The target is a winged helix-turn-helix domain-containing protein. The site in question spans several of its helices, a connecting loop and the neighboring strands.

Target sequence: MANKTTQSNQILEYMRQGNSITPLEALNLFGCMRLGARIYDLSQAGHVIHREMVHDQRTGKKYASYRLLEASHA

Starting design, a 91-residue minibinder: HLQLYYNVLLDNFEKKEKFFKKIFKGGSKEYKKKFKKERKKFKKKERKKLKKFIKENGLEPLSDDEIAEIVDNLIDDFMFQFFGPEAYGFF

Binder helix 1 runs from the target's L24 and L27 to its strand residues K61 and K62. Binder helix 3 crosses the target's M33 and R34 loop and the helix bearing G36 and Y40, and reaches the strands at R51 and A64. All structures and outcomes here come from comparing computer predictions of the complex, with nothing measured. Each mutant is made from the incumbent, the best design so far, and judged against it.

The first mutant is L10Q, in helix 1, where the leucine rests against the target's K61. It is expected to be a stronger binder than the starting design and becomes the incumbent. The glutamine keeps the K61 contact and adds a hydrogen bond to the target backbone at K62, while binder D76 gains a salt bridge with target R34. Glutamine probably suits this spot because it can lie along a lysine and still offer an amide to the strand's backbone.

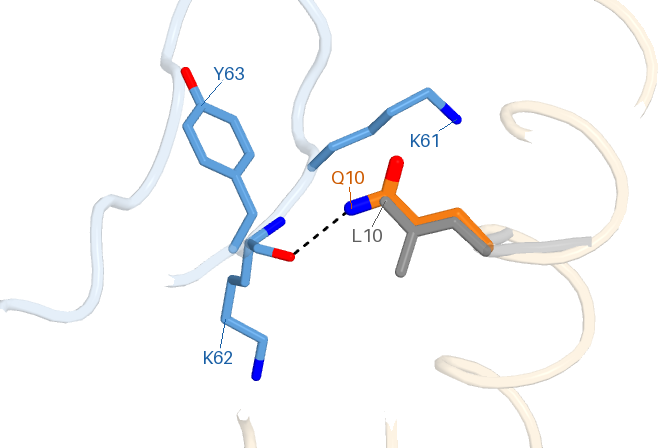
L10Q beside target K61, K62 and Y63, with the old side chain in gray, the new one in orange and target residues in blue. Throughout, dashed lines are the polar contacts of just the one model drawn; a bond that most other predictions lack is treated as absent in the text.

Next, N7Y is paired with Q81E. Binder N7 touches target K61 and hydrogen bonds to it through its own backbone. Binder Q81, in helix 3, sits against target P23 and A64, bonds to the A64 backbone, and uses its own backbone to bond to target R51. The prediction is a much weaker binder, and both substitutions are dropped. The mutant cannot be placed reliably on the target, so there are no new contacts to read. Glutamate may be costly because it puts a charge in a close-fitting spot and lacks glutamine's hydrogen bond donor, but the bulky tyrosine could also contribute.

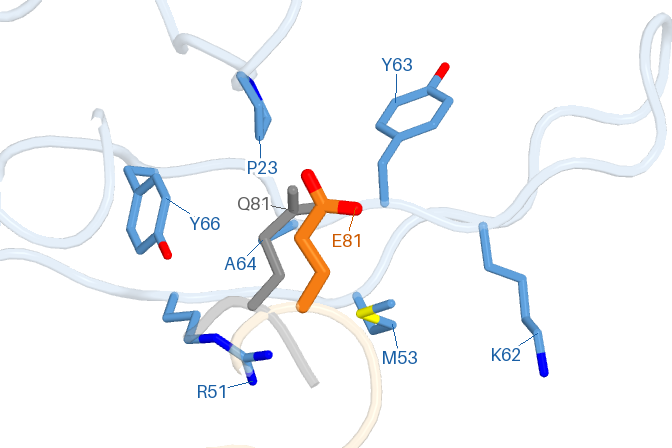
Q81E among target residues including P23, R51 and A64.

Another mutant combines E69H and Q81M. Binder E69 lies against target M33, and Q81 has its contacts with target P23, R51 and A64. This one is also expected to bind much more weakly than the incumbent. The histidine touches target M1 and M33. The methionine keeps the backbone bond to target R51 and meets M53, Y63 and A64, but loses P23 and the hydrogen bond to A64. Nonpolar contact seems a poor replacement for that bond, although the two substitutions are not separated.

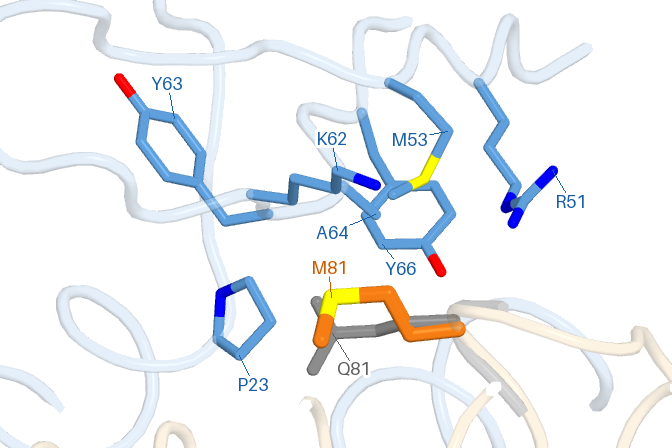
Q81M with target P23, R51, M53, Y63 and A64.

D76S and F80L both fall in helix 3, where the aspartate forms a salt bridge with target R34 and the phenylalanine covers target G36 and Y40. Together they are expected to make a much weaker binder, and neither is kept. The serine only grazes R34, and the leucine contacts G36 and A37 without reaching Y40. A new bond from binder D77 to the target's A37 backbone does not compensate. The lost charge pair, the lost aromatic contact or both could be responsible.

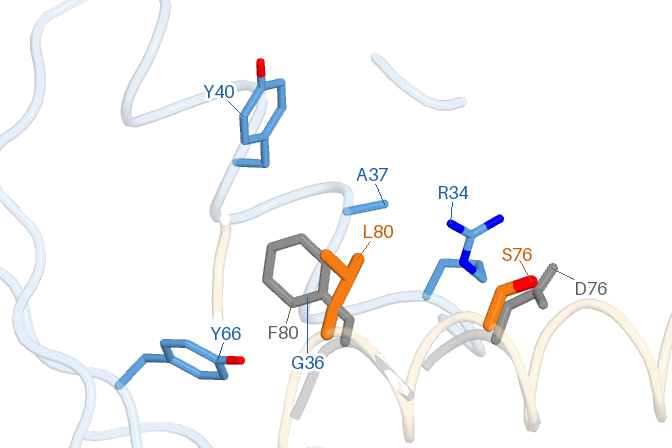
D76S and F80L near target R34, G36, A37 and Y40.

D77G replaces an aspartate that lies against target R34 and hydrogen bonds to the backbone of target L35 and G36. Predicted binding is far weaker, so the aspartate stays. Glycine makes only faint contact with the target's M33 and R34. Backbone NH groups at the start of a helix, as at L35 and G36, are natural partners for a carboxylate, and losing that cap is the likely cost. Glycine may also loosen the binder's own helix.

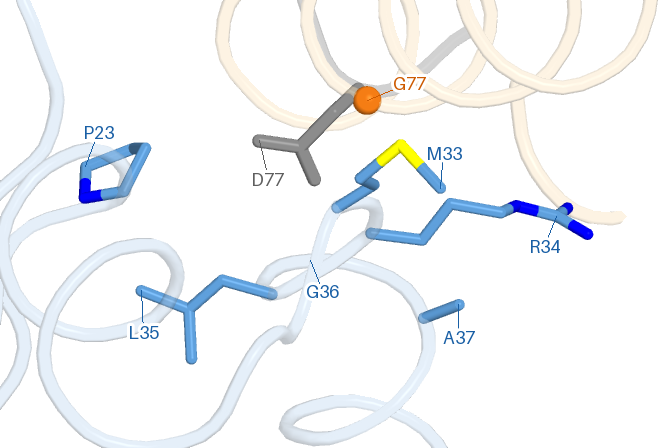
D77G beside target M33, R34, L35 and G36.

Q10L comes with I75V. The glutamine touches target K61 and bonds to the K62 backbone, whereas the isoleucine has no consistent contact with the target. The mutant is expected to be a weaker binder and is set aside. Leucine still meets K61 but cannot make the K62 bond, and binder N7 loses its backbone bond to K61. This mirrors the first mutant, which suggests that position 10 accounts for the decline.

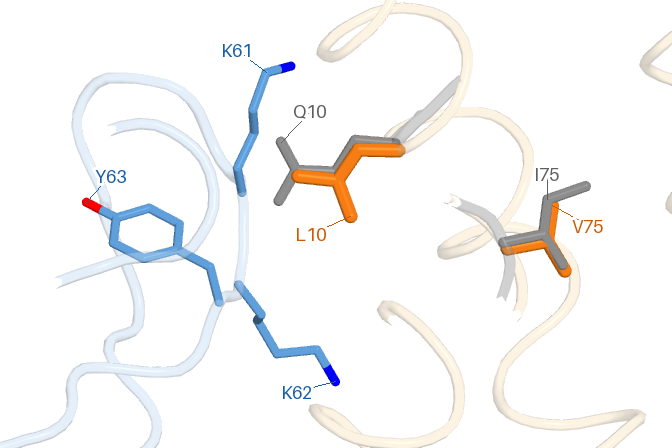
Q10L and I75V, with target K61, K62 and Y63.

E14M and Y88Q alter separate parts of the binder. E14, in helix 1, bonds to the target's K62 backbone, and Y88, in the loop after helix 3, has no lasting partner on the target. A stronger binder is expected, and both substitutions join L10Q in the incumbent. Methionine lies against target K62, the new glutamine hydrogen bonds to target R34, and binder Q10 gains a bond to target K61. Meanwhile binder N7 loses its hold on K61, and binder E17 its salt bridge with K62. The gains apparently outweigh the losses, though neither substitution can be credited alone.

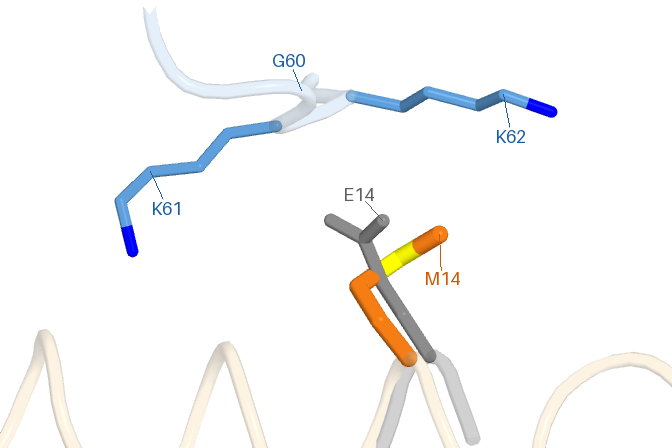
E14M next to target G60, K61 and K62.

N73A shortens a helix 3 residue that touches target M33 and R34 and hydrogen bonds to the latter. Predicted binding is essentially unchanged, and the incumbent stands. Alanine contacts both residues without the hydrogen bond, and binder E69 picks up target M1. The asparagine's bond therefore appears dispensable.

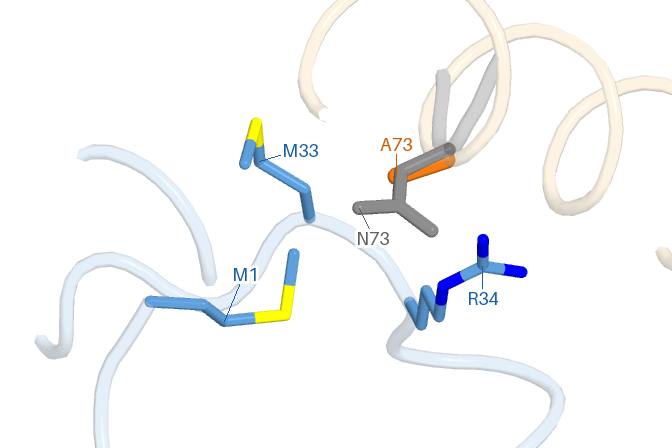
N73A with target M1, M33 and R34.

In the mutant carrying Y6F and D76L, the original tyrosine rests on target L24 and L27, and the aspartate on target R34. The pair is expected to weaken binding greatly and is discarded. Phenylalanine keeps both leucine contacts and adds target P23, and the new leucine still touches R34, so the contacts do not explain the drop. The tyrosine hydroxyl, or a negative charge near the arginine, may matter more than they reveal.

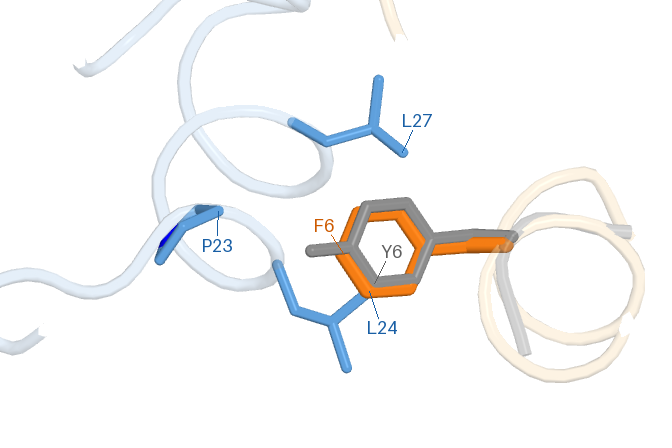
Y6F against target P23, L24 and L27.

D76W and Q81F put aromatic rings in place of the aspartate beside target R34 and the glutamine that engages target P23, R51 and A64. The result is expected to be a much weaker binder, leaving the incumbent in place. No dependable bound arrangement emerges. The rings plausibly crowd the site while removing a useful charge and amide, though their shares of the loss are unknown.

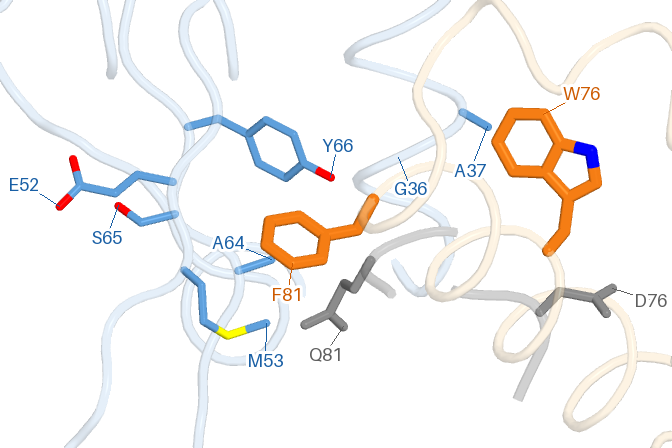
D76W and Q81F among target residues including G36, A37, M53, A64 and Y66.

Y6S and D11E change helix 1, where the tyrosine contacts target L24 and L27 and the aspartate forms a salt bridge with target K61. Far weaker binding is predicted, and the pair is not retained. Here too the binder's placement is too uncertain to give contacts. One likely cost is that serine is too small and polar to cover the target's leucines.

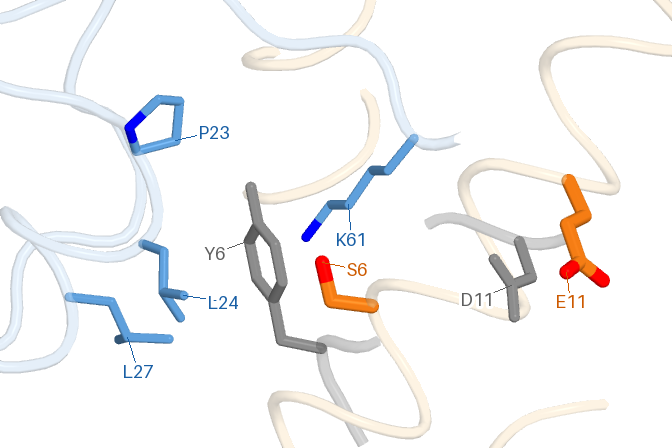
Y6S and D11E with target P23, L24, L27 and K61.

L2R is tried alongside F80L. Binder L2 touches target L27, and F80 spans target G36 and Y40. This mutant is expected to be a weaker binder, so the incumbent holds. Arginine keeps L27 and reaches target M33, while leucine again trades Y40 for target A37. Binder I70, D76 and P85 also lose their packing against target M33, R34 and Y40, respectively. Both mutants containing F80L give up Y40 and fare worse, which points to a role for the ring without isolating it.

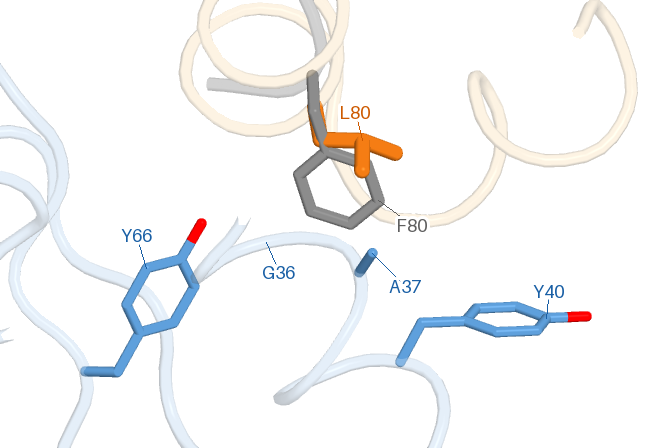
F80L beside target G36, A37, Y40 and Y66.

N7K and D11E replace an asparagine that now only brushes target L24 and K61, and the aspartate paired with that lysine. The mutant is expected to bind about as well as the incumbent and is not adopted. The new lysine is just as peripheral, and the glutamate makes marginal contact with K61 without a salt bridge. That bridge seems to add little, and the tolerance of D11E here implicates Y6S in the earlier large loss.

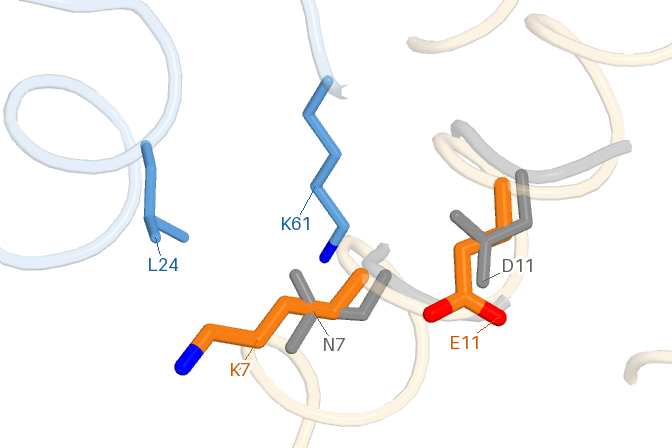
N7K and D11E near target L24 and K61.

F91L changes the binder's C-terminal residue, which has no regular contact with the target. The prediction shows no real difference in binding, and phenylalanine is retained. Leucine finds no steady partner either, as fits a position outside the interface.

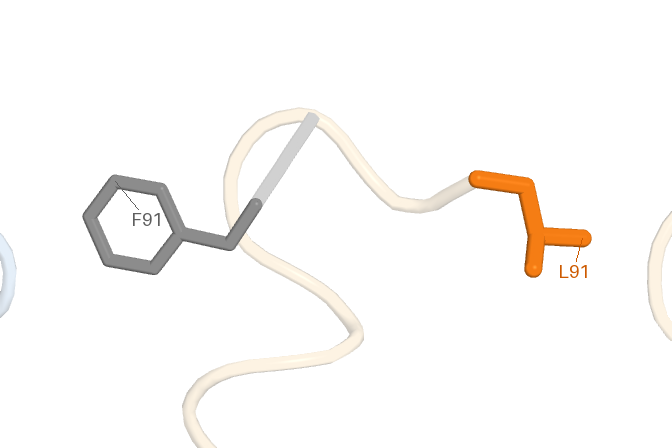
F91L, with the old binder laid onto the new pose and no target residue close enough to draw.

Y6W enlarges the ring that sits on target L24 and L27. A weaker binder is expected, and tyrosine stays. Tryptophan keeps those contacts and extends to target P23 and Y63. Binder N7 regains its contact and backbone bond with target K61, but binder Q10 loses its hydrogen bond to that lysine. The larger ring may shift helix 1 unfavorably even as it touches more of the target.

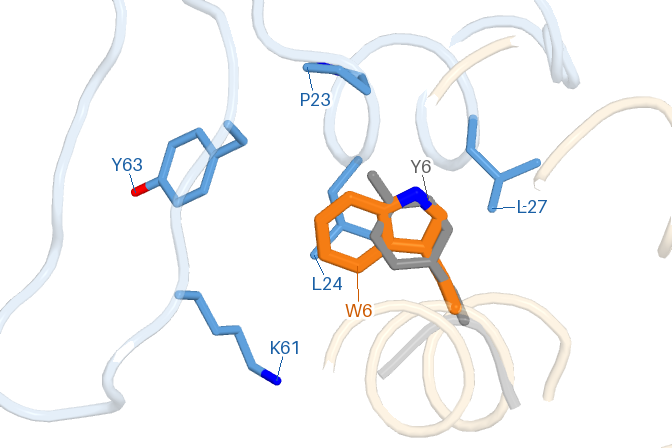
Y6W among target P23, L24, L27, K61 and Y63.

Q3V is combined with I75T. The glutamine lies against target L24 and hydrogen bonds to target N28, while the isoleucine has no persistent target contact. The mutant is expected to be a stronger binder and takes over as the incumbent. Valine keeps L24 but gives up the N28 bond, and threonine remains off the interface. Elsewhere, binder Y6 gains target P23, binder E69 meets target M33, and binder E17 recovers its salt bridge with target K62. A compact nonpolar residue may seat helix 1 better on L24, though an indirect effect of I75T cannot be excluded.

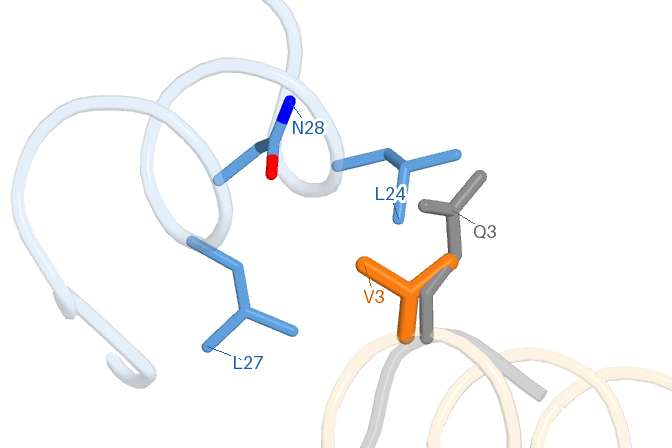
Q3V beside target L24, L27 and N28.

This incumbent is the best design overall, carrying Q3V, L10Q, E14M, I75T and Y88Q. It is expected to be a much stronger binder than the starting design, and its interface is predicted with confidence.

Final sequence: HLVLYYNVLQDNFMKKEKFFKKIFKGGSKEYKKKFKKERKKFKKKERKKLKKFIKENGLEPLSDDEIAEIVDNLTDDFMFQFFGPEAQGFF

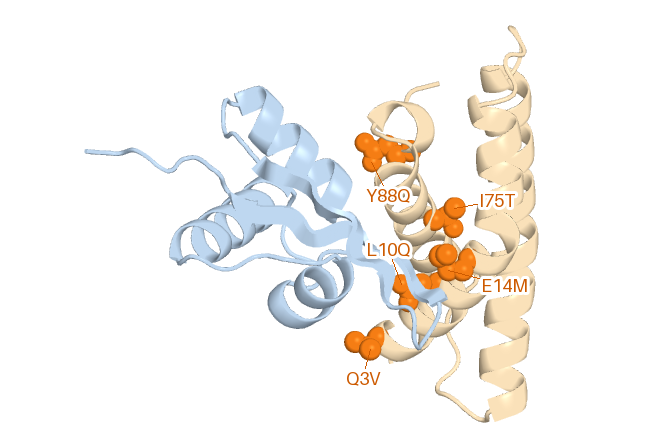
The final complex, with the target in pale blue, the binder in pale orange and side chains that differ from the start as orange spheres.

The predictions favor a binder that offers polar side chains to the target's exposed backbone. The clearest cases are aspartate at binder position 77, facing target L35 and G36, and glutamine at 10, beside target K61 and K62. Glutamine at 81, bonded to target A64, and aspartate at 76, next to target R34, also look important: every mutant replacing either is predicted to bind much more weakly, though each carries a second substitution.

Around these polar contacts, the predictions favor tyrosine at binder position 6 over the target's P23, L24 and L27, and probably phenylalanine at 80 over its G36 and Y40. Binder V3, M14 and Q88 are worth keeping, with the caution that each arrives as half of a pair. Binder positions 7, 11, 73, 75 and 91 tolerate at least some change. The substitutions to avoid are glycine at 77, leucine at 10, either a very small residue or a larger ring at 6, and probably any that remove the amide at 81, the charge at 76 or the ring at 80.